Much of this binding site is helix, where greasy leucines and small alanines lie among charged side chains. A binder has to cover the hydrophobic patches closely without stranding a charge away from water. The target is a DUF465 domain-containing protein from Alphaproteobacteria, possibly a single domain of it, and the binder is a nanobody of 124 residues.

Target sequence: MNARSDISMKTDEVLRVELEVFRREHADLDAAISALQERSAADQLTLQRLKKQKLLLKDKIAQIEDRLTPDIIA

Starting nanobody: DVQLVESGGGLVQPGGSLRLSCAYSGSSARIIMMDWYRQAPGKERELVAGIIILAPGFADSTNYADSVKGRFTISRDSAKNTVYLQMNSLKPEDTAVYYCNALALSGGELYNYWGQGTQVTVSS

Computed backbone of the complex, before any changes:
């Protein structure tokens, strides 16, 4: 039986924990991208890979936030 | 302050397989990505394969040199803090010292950490 990572199979308590982890990971990716861009010989392939990963993580964060919207707004 | 320990190298016949391991330990630095490099005698160190550690399970988290695509697979086990390089269909040209590298974020700055290397020899 495959373990599911779909947000529909998780409780709000689990999703809130994951959201904080993902927000931290997104911030870390952002900092890594910024630091690489400051280097004079920045590897453009590495930059593109990190930027793509950051976008994928941003999409995941948005999905969780949409699920949790009533709790966040209250 | 991140420490990397490679293992799994050795002597193997052409067409054989090896699995290299890179265990990472140390400080609270956030590992962003981990790469395998290799260096053959008289040649420059070259990138073999890489994997982005943050946000696992998203597409295109791995990267390979053209010379190893289809033969080598990089993977991770986050529970063991270990990255693997599965090397199949080995050729004499794969003979080299293989090095693990980690790009880590600590205190808003990036650091590269290197292991000591593990020898892979492909010979009949």
């Amino acid at each position: 039986m495959n373990a599911r990572s779909d947000i529909s199979m998780k409780t709000d308590e689990v999703l809130r924990v994951e959201l904080e982890v993902f927000r931290r990971e997104h911030a870390d990716l952002d900092a890594a991208i910024s630091a690489l861009q400051e280097r004079s010989a920045a590897d453009q392939l590495t930059l593109q890979r990190l930027k793509k990963q950051k976008l994928l993580l941003k999409d995941k964060i948005a999905q969780i936030e949409d699920r949790l919207t009533p709790d966040i707004i209250a | 302050d991140v420490q990397l320990v490679e293992s799994g190298g050795g002597l193997v016949q052409p067409g054989g397989s090896l699995r290299l391991s890179c265990a990472y330990s140390g400080s609270s630095a956030r590992i962003i990505m981990m790469d395998w490099y290799r260096q053959a005698p008289g040649k420059e160190r070259e990138l073999v394969a890489g994997i982005i550690i943050l946000a696992p399970g998203f597409a295109d988290s791995t990267n390979y040199a053209d010379s190893v695509k289809g033969r080598f697979t990089i993977s991770r086990d986050s529970a063991k803090n270990t990255v693997y390089l599965q090397m199949n269909s080995l050729k004499p040209e794969d003979t080299a010292v293989y090095y693990c590298n980690a790009l880590a974020l600590s205190g808003g700055e990036l650091y590269n950490y290197w292991g000591q290397g593990t020898q892979v020899t492909v010979s009949s």

Every structure and every effect on binding described here is a computational prediction, not a measurement. Numbering runs sequentially along each chain and follows no antibody scheme. Each variant is made from, and compared with, the reference, which is the best design so far. All changes are in the binder.

Q: Binder I52, in CDR2, lies against target R49 and Q53. What does I52K do?

A: Predicted binding is reduced, and the variant has no reliable binding position. Lysine would bring a positive charge next to target R49, so repulsion is a likely cause.

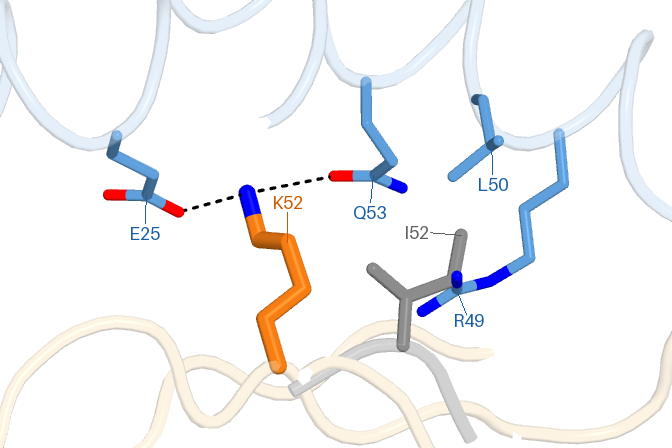
I52K near target R49 and Q53, with the old side chain gray, the new one orange and target residues blue. The close-ups each come from a single predicted structure, whose polar contacts are dashed; the text counts only contacts that most of the models share.

Q: In CDR1, binder I32 touches target A32 and L50. How does I32Y fare?

A: It reduces predicted binding, leaving the placement of the nanobody uncertain. A compact hydrophobic spot may suit isoleucine better than a large ring with a polar tip.

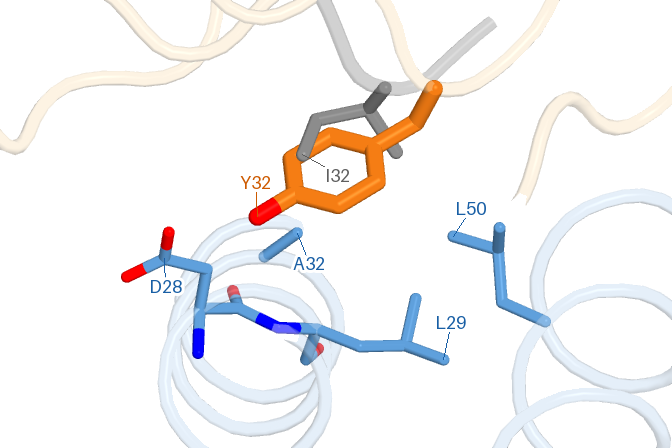
I32Y beside target D28, L29, A32 and L50.

Q: Binder L105, in CDR3, rests on target D28 and A31. What follows from L105A?

A: Predicted binding is reduced, with no dependable pose to inspect. Alanine probably cannot reach the stretch of helix that leucine covers.

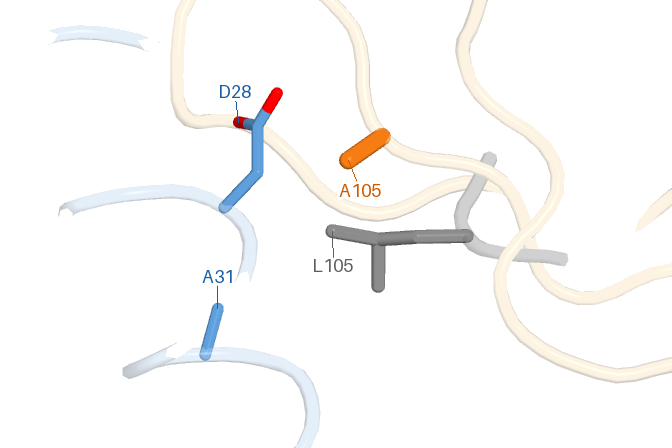
L105A with target D28 and A31.

Q: What about L105T, at the same contact with target D28 and A31?

A: This too reduces predicted binding and yields no trustworthy complex. Threonine is shorter and more polar than leucine, and its hydroxyl apparently does not compensate for the missing hydrocarbon.

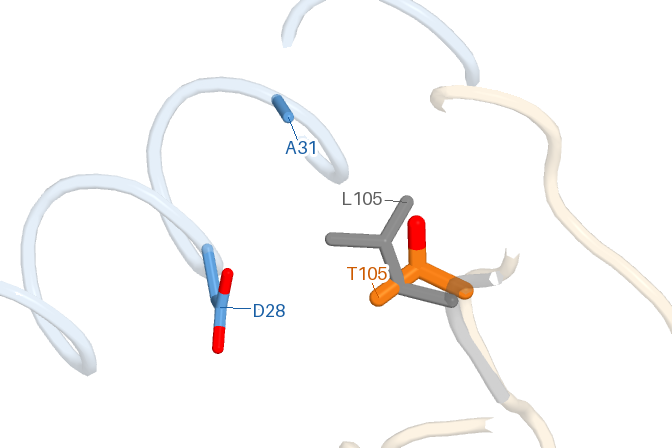
L105T laid onto the reference pose, beside target D28 and A31.

Q: I32R puts a positive charge where isoleucine meets target A32 and L50. What is the effect?

A: Predicted binding is reduced, and no clear docking emerges. Although target E25 and D28 are nearby, the immediate partners are nonpolar and probably make a poor home for arginine.

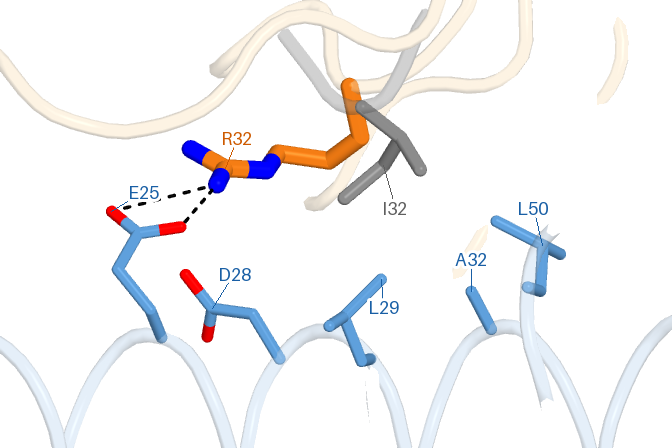
I32R among target E25, D28, L29, A32 and L50.

Q: L105G removes the side chain that touches target D28 and A31. How does the design respond?

A: With reduced predicted binding and an unresolved pose. Glycine offers no covering surface and may also loosen the loop, which fits the alanine and threonine results.

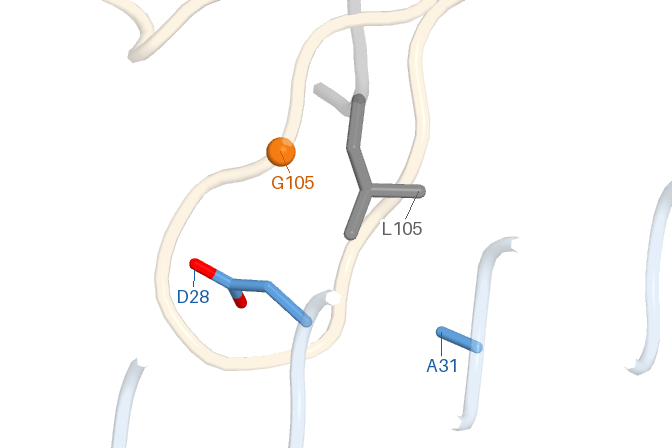
L105G next to target D28 and A31.

Q: I32K+L105H replaces both the contact with target A32 and L50 and the one with target D28 and A31. What happens?

A: The pair reduces predicted binding, and the complex cannot be placed with confidence. Both changes swap an aliphatic side chain for a more polar one, but their effects cannot be separated. The starting design remains the reference.

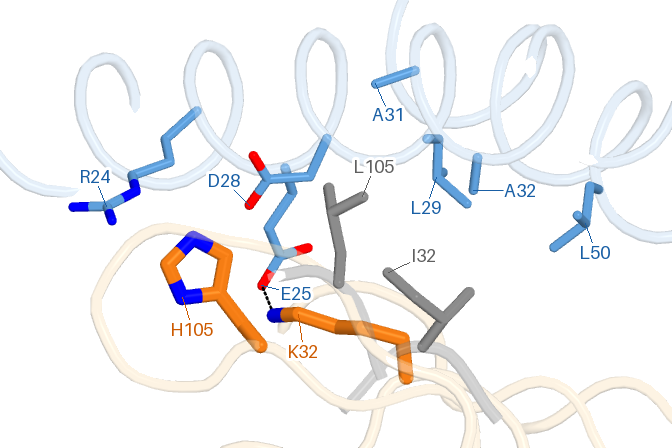
I32K+L105H with target D28, A31, A32 and L50 among the surrounding residues.

Q: Binder N112, in CDR3, only grazes target R39. What does N112Y do?

A: Predicted binding is improved, and this variant becomes the reference. The tyrosine brushes target L36, R39 and T46, while binder D60 loses its contact and salt bridge with target K52. The ring may cover more surface than asparagine, though such light contacts explain the gain only in part.

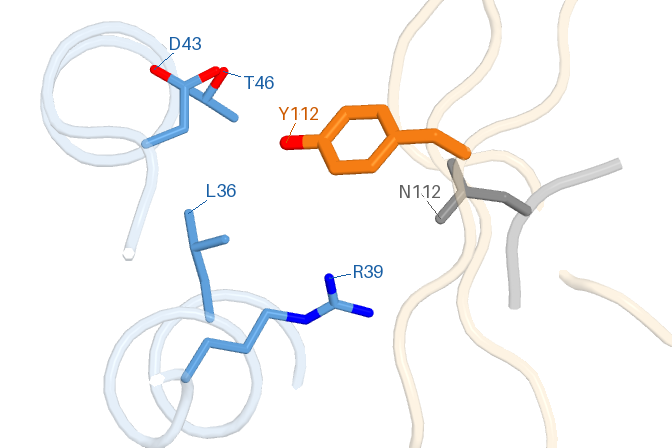
N112Y near target L36, R39, D43 and T46.

Q: Binder F58, in CDR2, lies on target Q53, L56, L57 and K60. Binder L110, in CDR3, touches target A35 and L36 and makes a backbone hydrogen bond to R39. How does F58Y+L110Y compare?

A: Predicted binding is reduced. Binder Y58 holds no stable contact with the target, whereas Y110 keeps the leucine's contacts and also leans on target R39. Binder M33 gains contact with target L50, and binder E109 forms a salt bridge with R39. Losing the patch at binder position 58 may outweigh these additions, but neither change is tested alone.

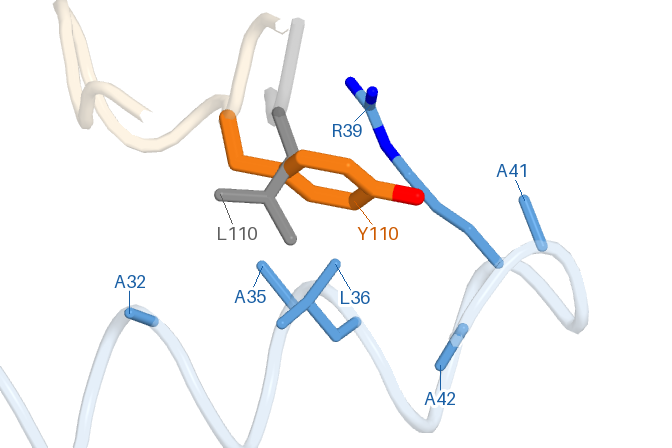
L110Y, one change of the pair, beside target A32, A35, L36 and R39.

Q: Binder G50, in CDR2, makes only a glancing contact with target R49. What comes of G50A?

A: Predicted binding is greatly reduced, and no convincing pose remains. There may be no room for even a methyl group beside target R49, or the nanobody may need glycine's backbone freedom here.

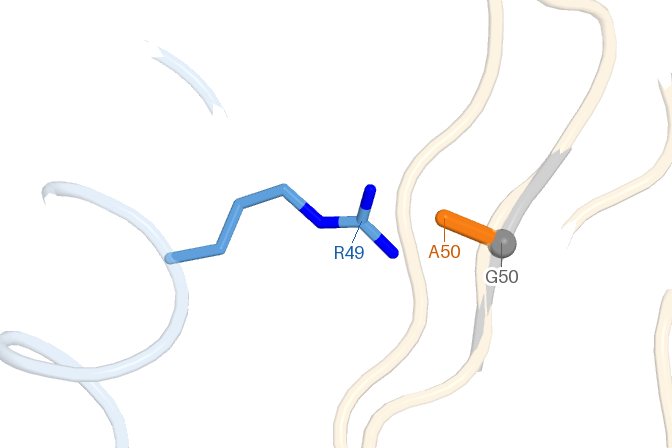
G50A laid onto the reference pose, next to target R49.

Q: Binder D35, in CDR1, forms a salt bridge with target R49, while binder L110 touches target A35 and L36 and bonds through its backbone to R39. What does D35E+L110E do?

A: It sharply reduces predicted binding, leaving no reliable arrangement of the chains. The longer acid at position 35 could misalign the salt bridge, and the acid at 110 would face a hydrophobic patch. Either or both may be responsible.

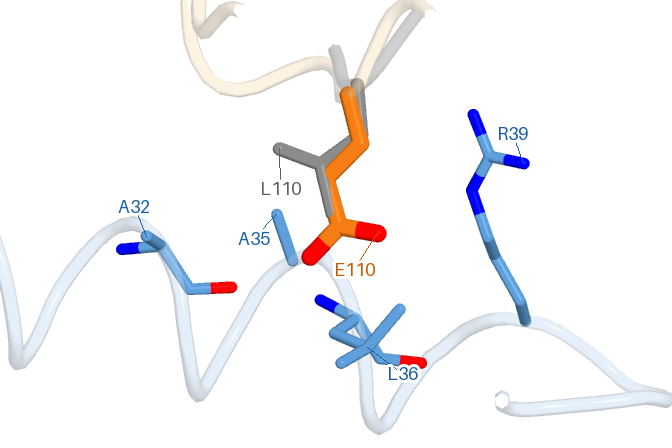
L110E, one change of the pair, laid onto the reference pose near target A32, A35, L36 and R39.

Q: Binder M33, in CDR1, meets target T46 and R49, and binder F58 lies on target Q53, L56, L57 and K60. What is the result of M33I+F58L?

A: Predicted binding is improved, so both changes pass into the reference. Binder I33 sits against target R49 and L50, binder L58 against target F22 and L57, and binder S61 now touches target Q53. The two aliphatic side chains may fit these hydrophobic partners more closely, though the gain belongs to the pair.

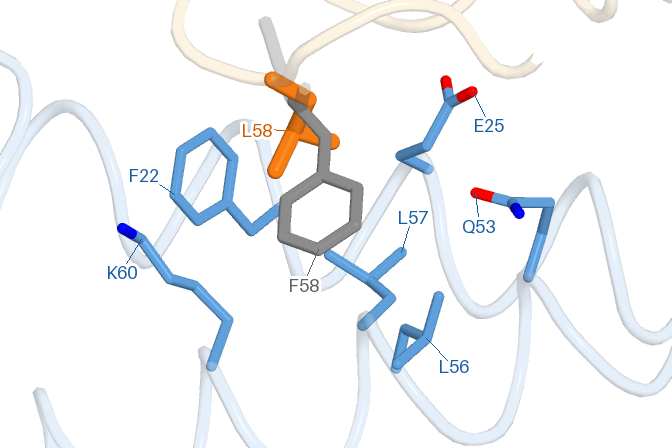
F58L, one change of the pair, with target F22, Q53, L56, L57 and K60.

Q: Binder I33 now rests on target R49 and L50. How does I33P fare?

A: The variant shows reduced predicted binding and is set aside. Proline only skims target T46 and R49, and the L50 contact is gone. Its ring probably reaches less far than isoleucine and may also distort the backbone.

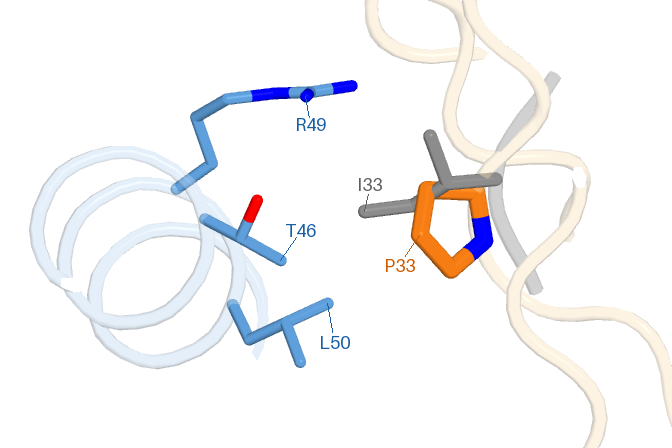
I33P beside target T46, R49 and L50.

Q: Binder L54, in CDR2, lies against target E25. What happens with its isomer, L54I?

A: Predicted binding is reduced by a large margin. The isoleucine contacts target D28 and L29 instead. Binder L58 loses target F22, and binder S61 loses its contact and hydrogen bond with target Q53. Branching closer to the backbone seems to shift the loop and pull its neighbours from their partners.

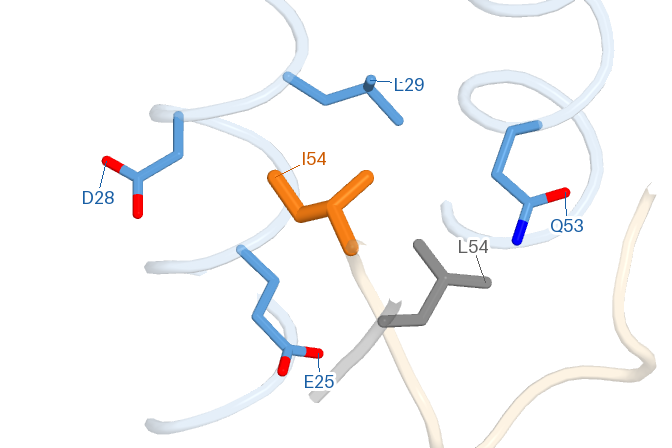
L54I among target E25, D28, L29 and Q53.

Q: Next door in CDR2, binder I53 has only a faint contact with target E25. What does I53H do?

A: It reduces predicted binding. Histidine stays just as marginal to E25. Binder L54 gains target Q53 and binder A55 gains target F22, but binder L105 loses target D28. The effect is probably indirect, perhaps through the shape of the loop.

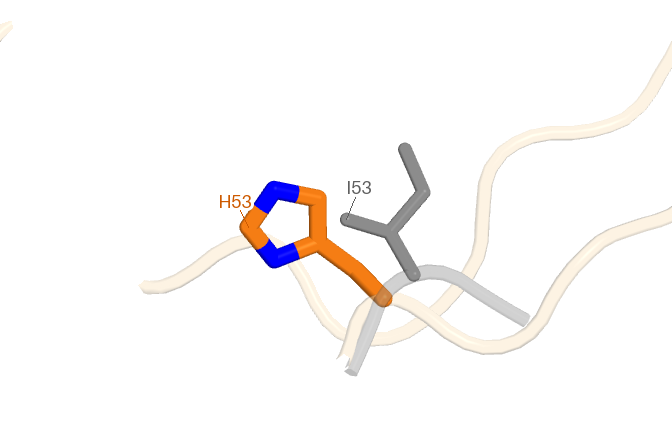
I53H, with no target residue close enough to be drawn.

Q: In the present reference, binder L110 covers target A32, A35 and L36. How does L110V compare?

A: Here predicted binding is improved, and the variant takes over as reference. Valine keeps all three contacts, and the backbone hydrogen bond to target R39 returns. Binder A55 gains a backbone hydrogen bond to target E25, and binder L103 reaches target L36. A smaller hydrophobic side chain may let CDR3 settle closer to the helix.

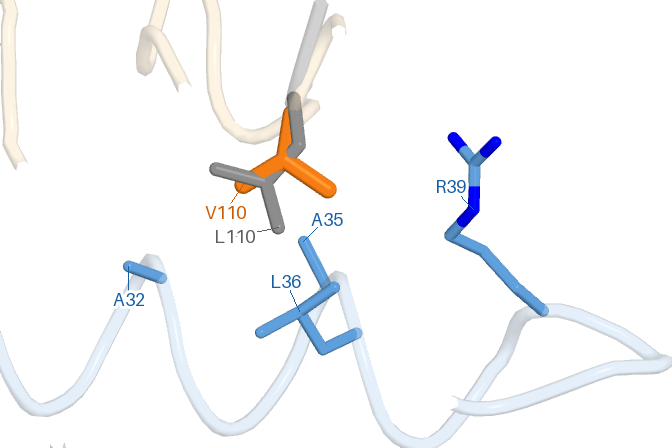
L110V with target A32, A35, L36 and R39.

Q: Binder I53 still hardly meets target E25. What is the effect of I53S?

A: Predicted binding is reduced. Serine also just grazes E25, binder L103 loses target L36, and binder R30 comes close to the like charge of target R24. Direct contacts explain little, but with histidine also doing worse, isoleucine may be supporting the nanobody's own loop structure.

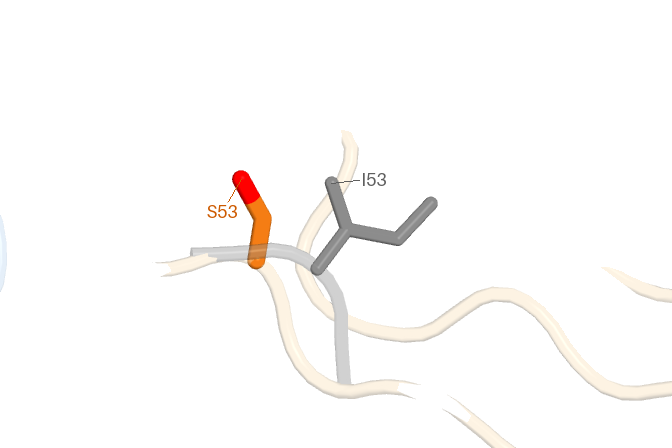
I53S, with no target residue near enough to appear.

The best design overall carries M33I+F58L+L110V+N112Y. Its predicted binding is greatly improved over the start, and its modelled interface is moderately confident.

Final nanobody: DVQLVESGGGLVQPGGSLRLSCAYSGSSARIIIMDWYRQAPGKERELVAGIIILAPGLADSTNYADSVKGRFTISRDSAKNTVYLQMNSLKPEDTAVYYCNALALSGGEVYYYWGQGTQVTVSS

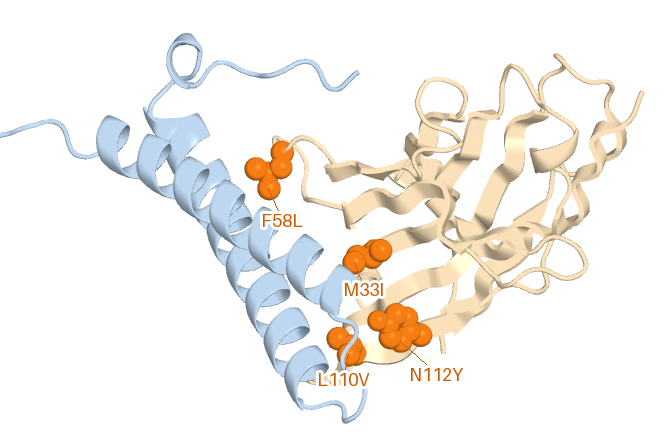
The final complex, with the target pale blue, the binder pale orange and the side chains that differ from the start as orange spheres.

The predictions favor aliphatic side chains of the right size along the target's helices. In CDR3, that means leucine at binder 105 over target D28 and A31, and valine at 110 over target A32, A35 and L36, with tyrosine at 112 covering target L36 and R39. Binder I33 and I52 lie along target R49, reaching L50 and Q53 respectively, while binder L58 covers target F22 and L57. Isoleucine is also preferred at binder 32 and 53, and leucine at 54.

Polar contacts frame these patches in the final model. Binder D35 and N63 hold target R49, binder R30 pairs with target E25 and D28, and binder S61 bonds to target Q53. The backbones of binder A55 and V110 bond to target E25 and R39, respectively.

The predictions argue against a positive charge at binder 32 or 52, tyrosine at 32, proline at 33, a shorter side chain at 105 and a polar one at 53. The largest predicted penalties come from G50A, L54I and D35E+L110E, which suggests that around CDR2 and target R49 even a small change of shape can be costly.